Target, a META domain-containing protein from an unclassified Mesorhizobium: MLKMVTPSTEPTASVVDQLWLVDYIDGIGAIAAPQATFRVSGAGKAGGSGPCNTYFATAKLDGQTIAIRDIGSTYKACAPEVMAEEKALFDALAKAASYRVDAGKLIIVDKDGREILRFSAAS

Starting design, an 89-residue minibinder: NRLSEEERYELEEMIQDLLFLIYQLSNISVSEIREIVREIEEAYRESALALREFFNNLRFRIEDKLDEESLEEIMEEFEEIIEFLEEFQ

The two are predicted to dock like this:
Amino acid sequence: MLKMVTPSTEPTASVVDQLWLVDYIDGIGAIAAPQATFRVSGAGKAGGSGPCNTYFATAKLDGQTIAIRDIGSTYKACAPEVMAEEKALFDALAKAASYRVDAGKLIIVDKDGREILRFSAAS
Amino acid sequence: NRLSEEERYELEEMIQDLLFLIYQLSNISVSEIREIVREIEEAYRESALALREFFNNLRFRIEDKLDEESLEEIMEEFEEIIEFLEEFQ
Repeated sequence: MLKMVTPSTEPTASVVDQLWLVDYIDGIGAIAAPQATFRVSGAGKAGGSGPCNTYFATAKLDGQTIAIRDIGSTYKACAPEVMAEEKALFDALAKAASYRVDAGKLIIVDKDGREILRFSAAS
Repeated sequence: NRLSEEERYELEEMIQDLLFLIYQLSNISVSEIREIVREIEEAYRESALALREFFNNLRFRIEDKLDEESLEEIMEEFEEIIEFLEEFQ
């Protein structure tokens, strides 16, 4: 009578209502401080501080899938390299297909399984 | 009438903080917050007076969409922005 208990693939409390710091953005690479942020609520509100602007989105989490839609932001203009990082962040968020949490990191992958975003939990 | 670069930065930071709180702490939708952002941009382009009037009206528009604890926190942020803008009338 030995059965392996399979961990749930449903979203956990450690993902929602947690402030995440962006460590890596596809197209940019590793991100040094000061870092953009990401949060998703249990009500499906996503957003945070981008490299330049505050941003807002909707998110749907279902098992290991995540879909981020309706991304909008404030309209502040920053230096070109900051604006390029922000565009890369929003483009990566829009491509999100699934996620995992590993050793306190949130990792988002696209539909091809490529890592496109990585986050650390803010303390 | 015109804001310095430093005053612009400070005002923009206060507005961004307020918008994040409104979205996170109220029951407004992403489409509603996006419209608020567009309205702020229009008022900001017009004048400090127009922007101050916008924030005065906005706090009444969202008051009933917040619980009592959230209302206090958000009204403090509104007050900061409104007082800041009074210096440029």

The site comprised strands of the target, including Lys45, Gly48, Thr54 and Phe56, and a loop running from Asp70 to Lys76. The binder met it with helices 1 and 2 and the loop between them. All structures and outcomes here were computed, and remain likely but untested predictions. Each variant carried one or more swaps in the binder and was compared with the parent, the best design up to that point.

## Variant 1: Gln16Lys and Glu41Arg

Gln16, in helix 1, lay against target Thr54 and hydrogen-bonded to Thr74 and the Cys52 backbone. Glu41, in helix 2, rested on target Tyr75. The swaps were predicted to weaken binding greatly, and the parent was kept. Lys16 bonded to the target's Pro51 and Cys52 backbone but lost Thr74, while Arg41 only grazed Tyr75. Lysine cannot accept hydrogen bonds as glutamine can, which may have mattered, though neither swap was isolated.

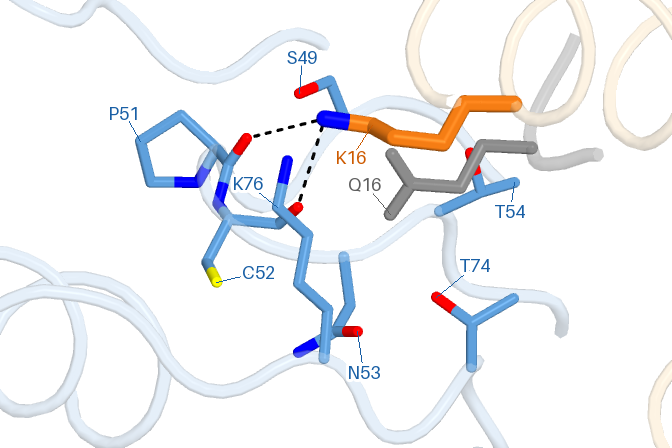
Gln16Lys near target Pro51, Cys52, Thr54 and Thr74, with the old side chain gray, the new one orange and target residues blue. In every panel, a dashed line is a polar contact in that particular model; the text follows the consensus of the predictions, so the two can differ.

## Variant 2: Phe20Glu

Phe20, in helix 1, covered target Gly48. This variant's predicted grip was looser than the parent's. Glu20 only brushed target Gly48, Thr54 and Phe56. Glycine leaves a strand's surface exposed, and a charged carboxylate was probably a poor cover for it.

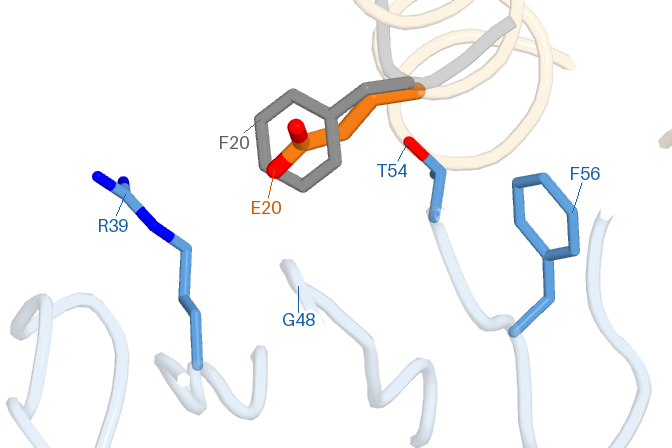
Phe20Glu with target Gly48, Thr54 and Phe56.

## Variant 3: Glu12Asp and Val37Ile

Glu12, in helix 1, lightly touched target Lys76, while Val37, in helix 2, sat against target Phe56, Thr74 and Tyr75. The model gave this variant a large loss in affinity. Both new residues kept the same partners, but binder Val30 lost target Phe56. The extra bulk at 37 may have displaced helix 2, although Asp12 could also have contributed.

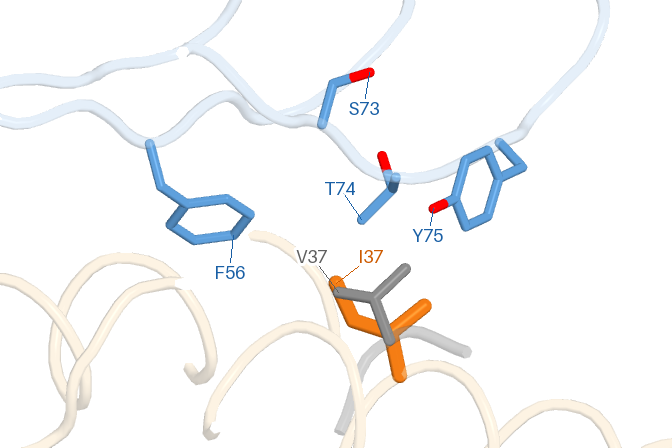
Val37Ile with target Phe56, Thr74 and Tyr75.

## Variant 4: Gln24Ser and Asn27Arg

Gln24, in helix 1, skimmed target Arg39 and Lys45, and Asn27, in the loop, skimmed that same lysine. Following these swaps, the binder was expected to bind much more weakly. Ser24 made no lasting contact, and Arg27 remained at the fringe of target Lys45. Lost reach at 24 or repulsion between positive charges at 27 could have been responsible.

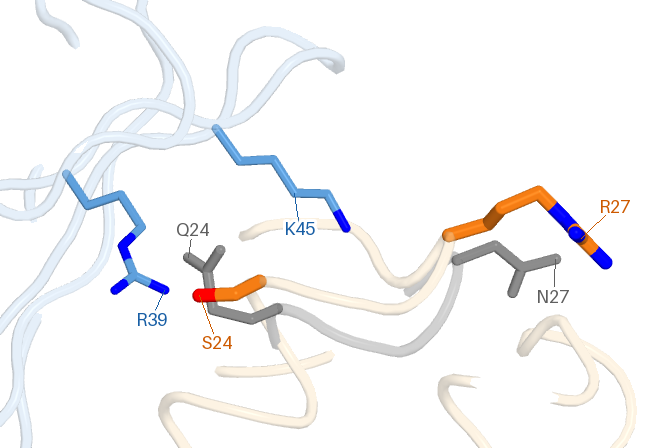
Gln24Ser and Asn27Arg with target Arg39 and Lys45.

## Variant 5: Gln24Thr

Gln24, with its light contacts to target Arg39 and Lys45, was next replaced alone. The variant was predicted to be a far weaker binder than the parent. Thr24 retained only a faint touch on target Lys45. Threonine is short and, being β-branched, fits helices poorly, which may explain more than the small change in contacts did.

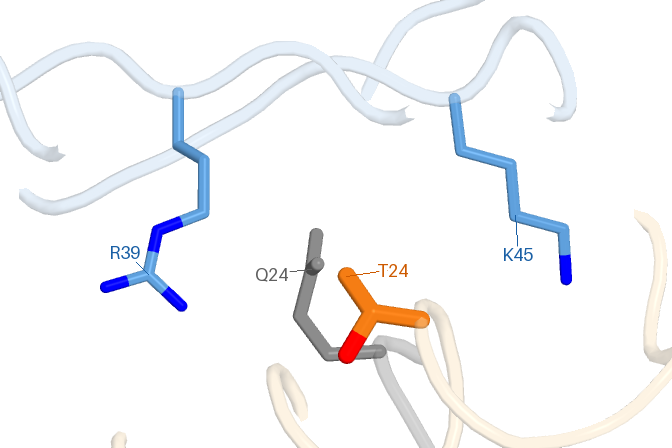
Gln24Thr with target Arg39 and Lys45.

## Variant 6: Val37Met

Val37 nestled against target Phe56, Thr74 and Tyr75. With Val37Met, the modelled complex seemed much more loosely bound. Met37 kept Phe56 and Thr74 but exchanged Tyr75 for Ser73, and binder Val30 came away from target Phe56 and Thr58. Like the isoleucine result, this suggested little room for a larger side chain.

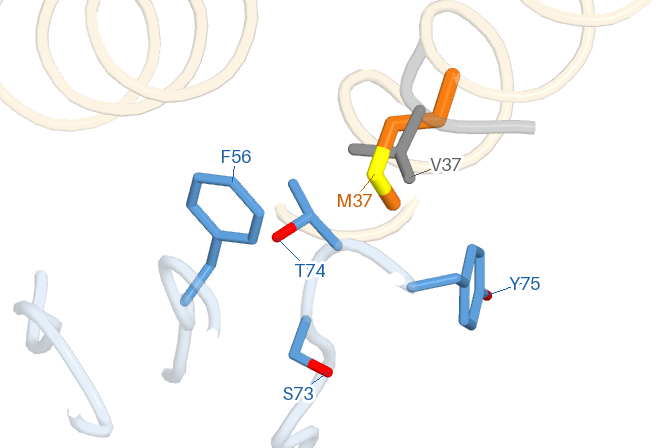
Val37Met with target Phe56, Ser73, Thr74 and Tyr75.

## Variant 7: Ile33Thr and Arg34Lys

In helix 2, Ile33 leaned on target Phe56, and Arg34 grazed target Asp70, Ile71 and Gly72. The pair sharply weakened predicted binding. Thr33 still met Phe56, and Lys34 gained a hydrogen bond to the target's Asp70 backbone. That bond may not have offset a smaller, more polar neighbor for the aromatic ring or the loss of arginine's guanidinium group.

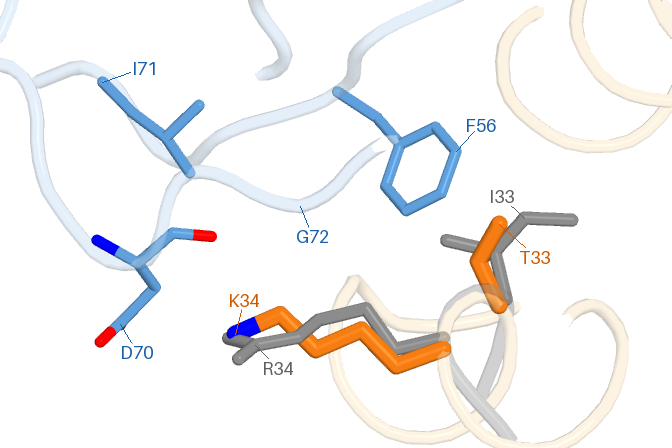
Ile33Thr and Arg34Lys with target Phe56, Asp70, Ile71 and Gly72.

## Variant 8: Phe20Trp

Phe20 lay over target Gly48. The Phe20Trp variant's computed hold on the target was looser than before. Trp20 spread across target Gly47, Gly48, Thr54 and Phe56, while binder Val30 lost target Asp70. The wider contact did not explain the loss; the large, rigid ring may have kept the helix from settling.

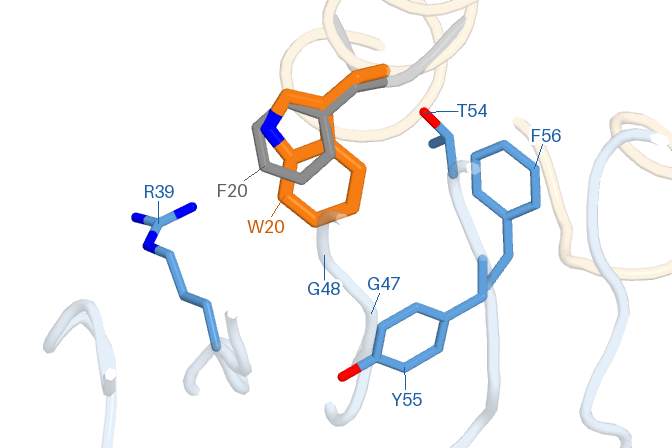
Phe20Trp with target Gly47, Gly48, Thr54 and Phe56.

## Variant 9: Phe20Leu and Val37Ser

Phe20 rested on target Gly48, and Val37 on target Phe56, Thr74 and Tyr75. The model gave this variant a gain in affinity, and it became the parent. Leu20 reached target Gly47, Gly48, Thr54 and Phe56, whereas Ser37 kept only Thr74. Elsewhere, binder Glu12 formed a salt bridge with target Lys76, Gln16 bonded to target Thr54, and Arg34 settled against target Gly72, though Val30 lost target Thr58 and Asp70. Smaller side chains may have let both helices seat better, but neither swap could be credited alone.

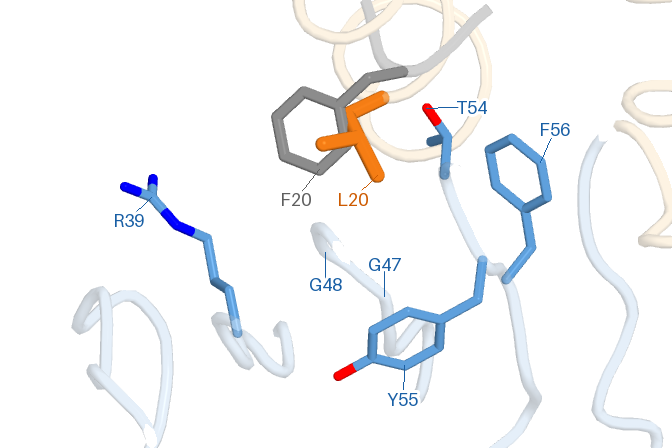
Phe20Leu with target Gly47, Gly48, Thr54 and Phe56.

## Variant 10: Ile28Val

Ile28, in the loop, hydrogen-bonded through its backbone to target Lys45. Following Ile28Val, the binder was predicted to bind about as strongly as before, so the parent stood. Val28 kept the bond, as might be expected of a contact that did not involve the side chain.

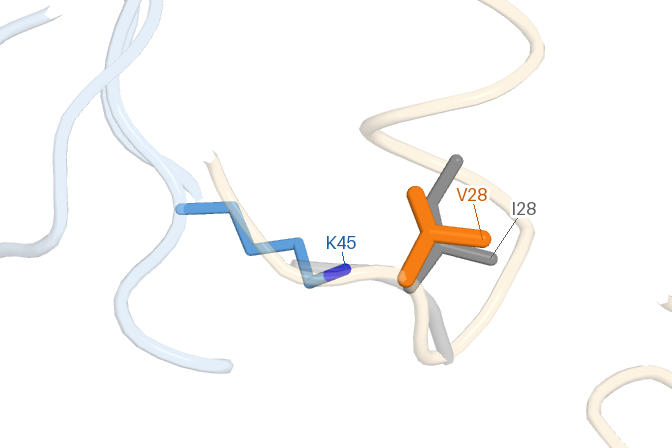
Ile28Val with target Lys45.

## Variant 11: Val30Ser

Val30, in helix 2, pressed against target Phe56 and Ala57. The variant was a much weaker predicted binder than the parent. Ser30 only brushed target Phe56 and Asp70, and binder Arg34 lost its hydrogen bond to the target's Ser73 backbone. A small hydroxyl side chain probably could not replace valine's nonpolar fit.

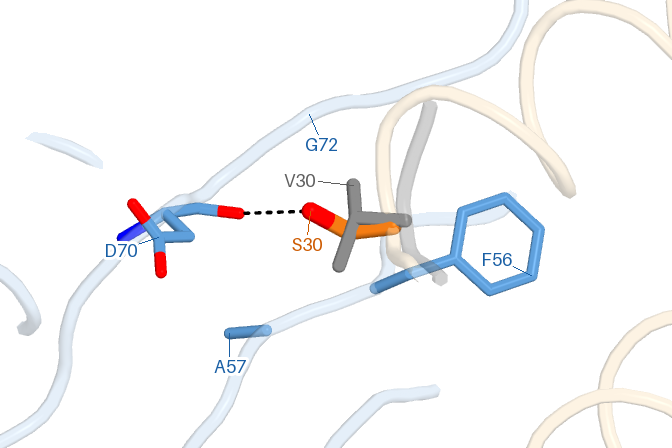
Val30Ser with target Phe56, Ala57 and Asp70.

## Variant 12: Glu41Arg and Tyr44Val

In this parent, Glu41 only grazed target Lys76, and Tyr44, also in helix 2, had no persistent target contact. With both swaps, the modelled complex seemed far more loosely bound. Arg41 skimmed target Thr74, Val44 stayed clear, and binder Arg34 gained a bond to target Tyr75. These contacts did not account for the loss; valine may have destabilized the binder's helix.

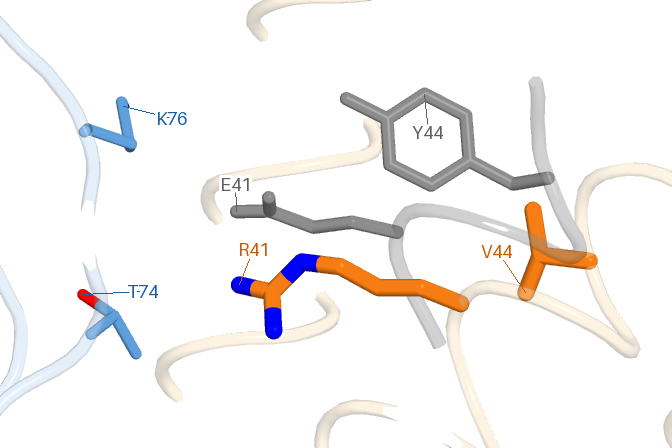
Glu41Arg and Tyr44Val with target Thr74 and Lys76.

## Variant 13: Tyr23Val and Arg34Leu

Tyr23, in helix 1, lay against target Lys45 and Phe56, bonding to Lys45 through its own backbone and to the Ala57 backbone through its side chain. Arg34 rested on target Gly72 and Tyr75 and bonded to the Ser73 backbone. The swaps were predicted to weaken binding severely. The model could not place this variant reliably, so its contacts were unknown. Removing hydrogen-bonding side chains from both helices plausibly cost it its anchors.

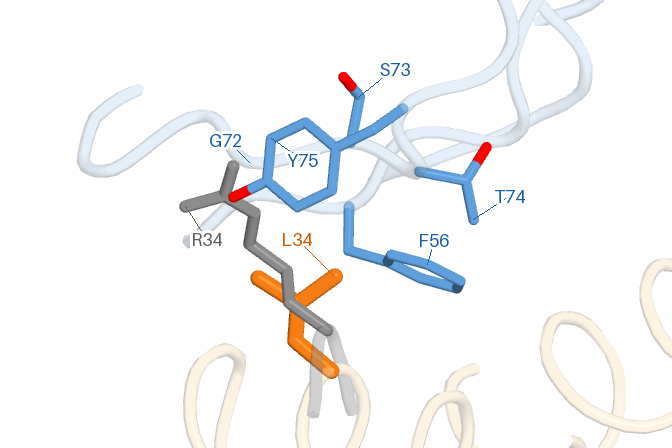
Arg34Leu with target Gly72, Ser73 and Tyr75.

## Variant 14: Ser26Asp and Arg34Asn

Ser26, in the loop, made a backbone hydrogen bond to target Lys45, and Arg34 engaged target Gly72, Ser73 and Tyr75. The variant's predicted grip was much looser than before. Asp26 lost steady contact despite a charge complementary to lysine, and Asn34 kept only Gly72. The salt bridge from binder Glu12 to target Lys76 also disappeared. Either a shifted binder loop or asparagine's short reach could have contributed.

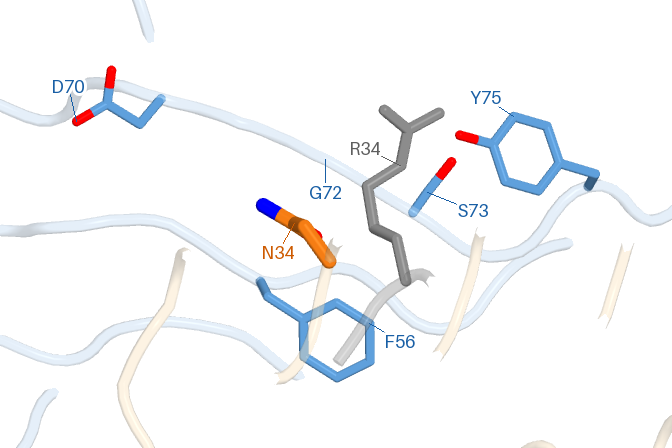
Arg34Asn with target Gly72, Ser73 and Tyr75.

## Variant 15: Glu12Asp and Val30Ile

Glu12 formed the salt bridge with target Lys76, and Val30 sat against target Phe56 and Ala57. The computed result was a large loss in affinity. Asp12 still touched Lys76 but no longer bridged to it, while Ile30 kept valine's partners and added target Asp70. Aspartate may have been too short, or isoleucine too bulky.

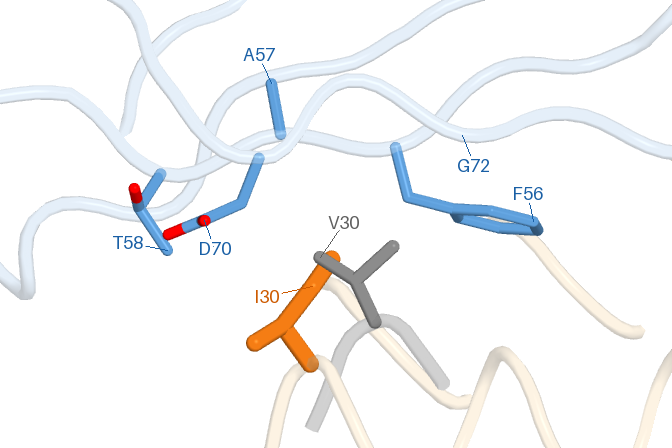
Val30Ile with target Phe56, Ala57 and Asp70.

## Variant 16: Gln24Phe

In this parent, Gln24 hydrogen-bonded to the target's Lys45 backbone. Following Gln24Phe, the binder was predicted to bind more strongly, and this variant became the parent. Phe24 gave up the bond but lay across target Arg39, Ser41, Lys45, Ala46 and Gly47. Its flat ring probably covered strand surface and the aliphatic stems of arginine and lysine, which serine and threonine had been too short to cover.

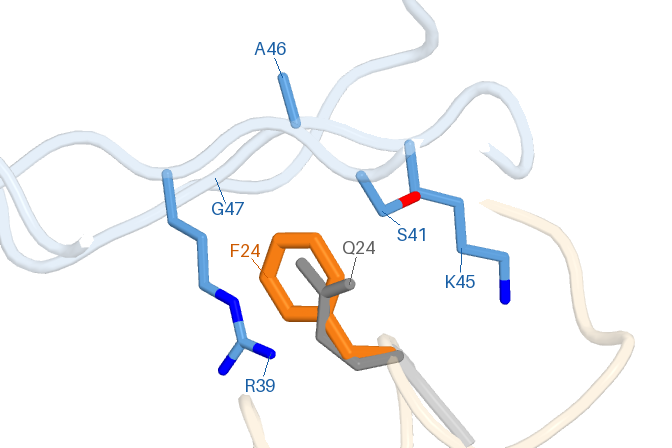
Gln24Phe with target Arg39, Ser41, Lys45, Ala46 and Gly47.

## Variant 17: Glu41Arg

Glu41 by now had no lasting contact with the target. The variant was about equal to the parent in predicted binding and was not adopted. Arg41 also stayed clear. This hinted that the partner swaps drove the losses in variants 1 and 12, although those had different parents.

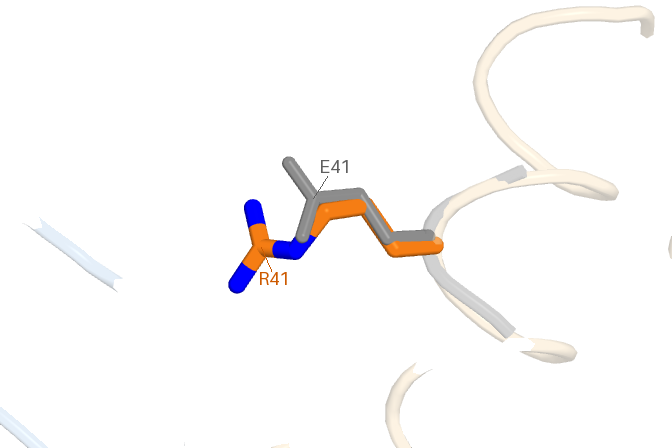
Glu41Arg, with no target residue close enough to be drawn.

## Variant 18: Arg38Gln

Arg38, in helix 2, lay against target Tyr75 and hydrogen-bonded to it. With Arg38Gln, the modelled complex seemed about as tightly bound, and the parent was retained. Gln38 kept the contact without the bond, suggesting that the bond added little.

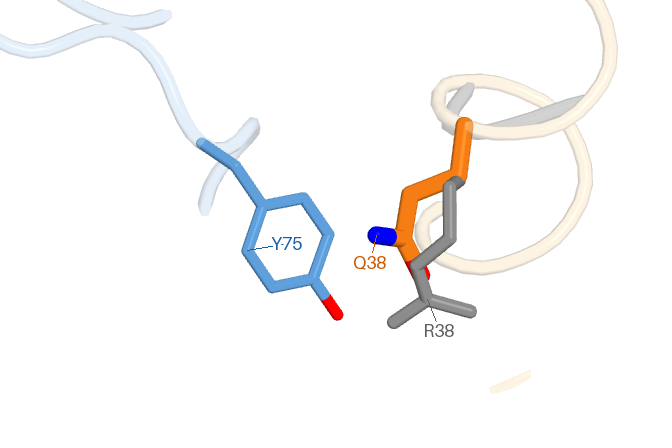
Arg38Gln with target Tyr75.

## Variant 19: Arg34Asp

Arg34 lay along target Gly72 and Tyr75 and bonded to the Ser73 backbone. Arg34Asp weakened predicted binding, and the parent remained. Asp34 only skimmed target Phe56, Gly72 and Ser73. This isolated swap suggested that the target loop suited arginine's length and hydrogen-bond donors, consistent with the paired lysine, leucine and asparagine variants.

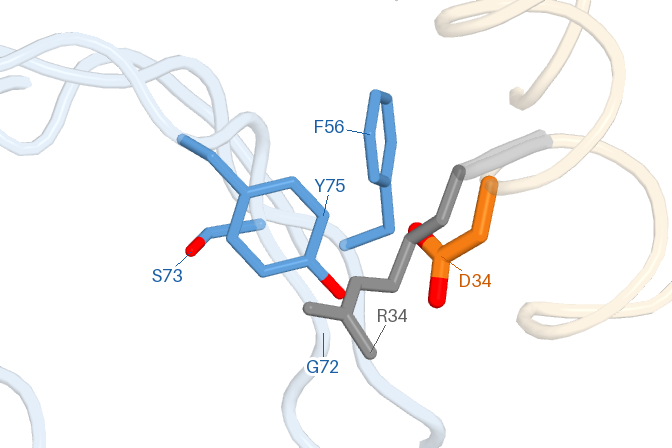
Arg34Asp with target Phe56, Gly72, Ser73 and Tyr75.

## The final design and what the target favored

The best design was variant 16, carrying Phe20Leu, Gln24Phe and Val37Ser. It was predicted to bind far more strongly than the start, with a confidently modelled interface.

Final sequence: NRLSEEERYELEEMIQDLLLLIYFLSNISVSEIREISREIEEAYRESALALREFFNNLRFRIEDKLDEESLEEIMEEFEEIIEFLEEFQ

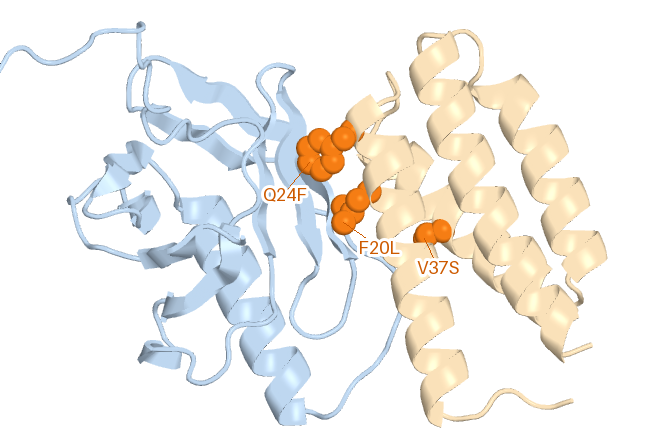
The final complex, with the target pale blue, the binder pale orange and side chains that differ from the start as orange spheres.

The predictions favored a closely fitted nonpolar surface around target Phe56, supplied by binder Leu19, Leu20, Tyr23, Val30 and Ile33. Position 20 did best with a medium aliphatic side chain and 37 with a small one, though these were changed together. Position 24 favored an aromatic ring over the target strands near Arg39 and Lys45.

Polar contacts bordered this core. Binder Glu12 paired with target Lys76, Gln16 bonded to target Ser49, and Tyr23 to the target's Ala57 backbone, while the backbones of binder residues 23, 26 and 28 held target Lys45. Position 34 favored arginine along the target loop from Gly72 to Tyr75. Binder positions 28, 38 and 41 tolerated the single swaps tried.

The predictions argued against glutamate or tryptophan at 20, short polar residues at 24, serine at 30, aspartate at 34 and added bulk at 37. Shortening Glu12 or replacing Gln16, Tyr23, Ser26 or Ile33 also appeared risky, though only from paired swaps. Overall, the model favored side chains sized to their sites over those that merely touched more of the target.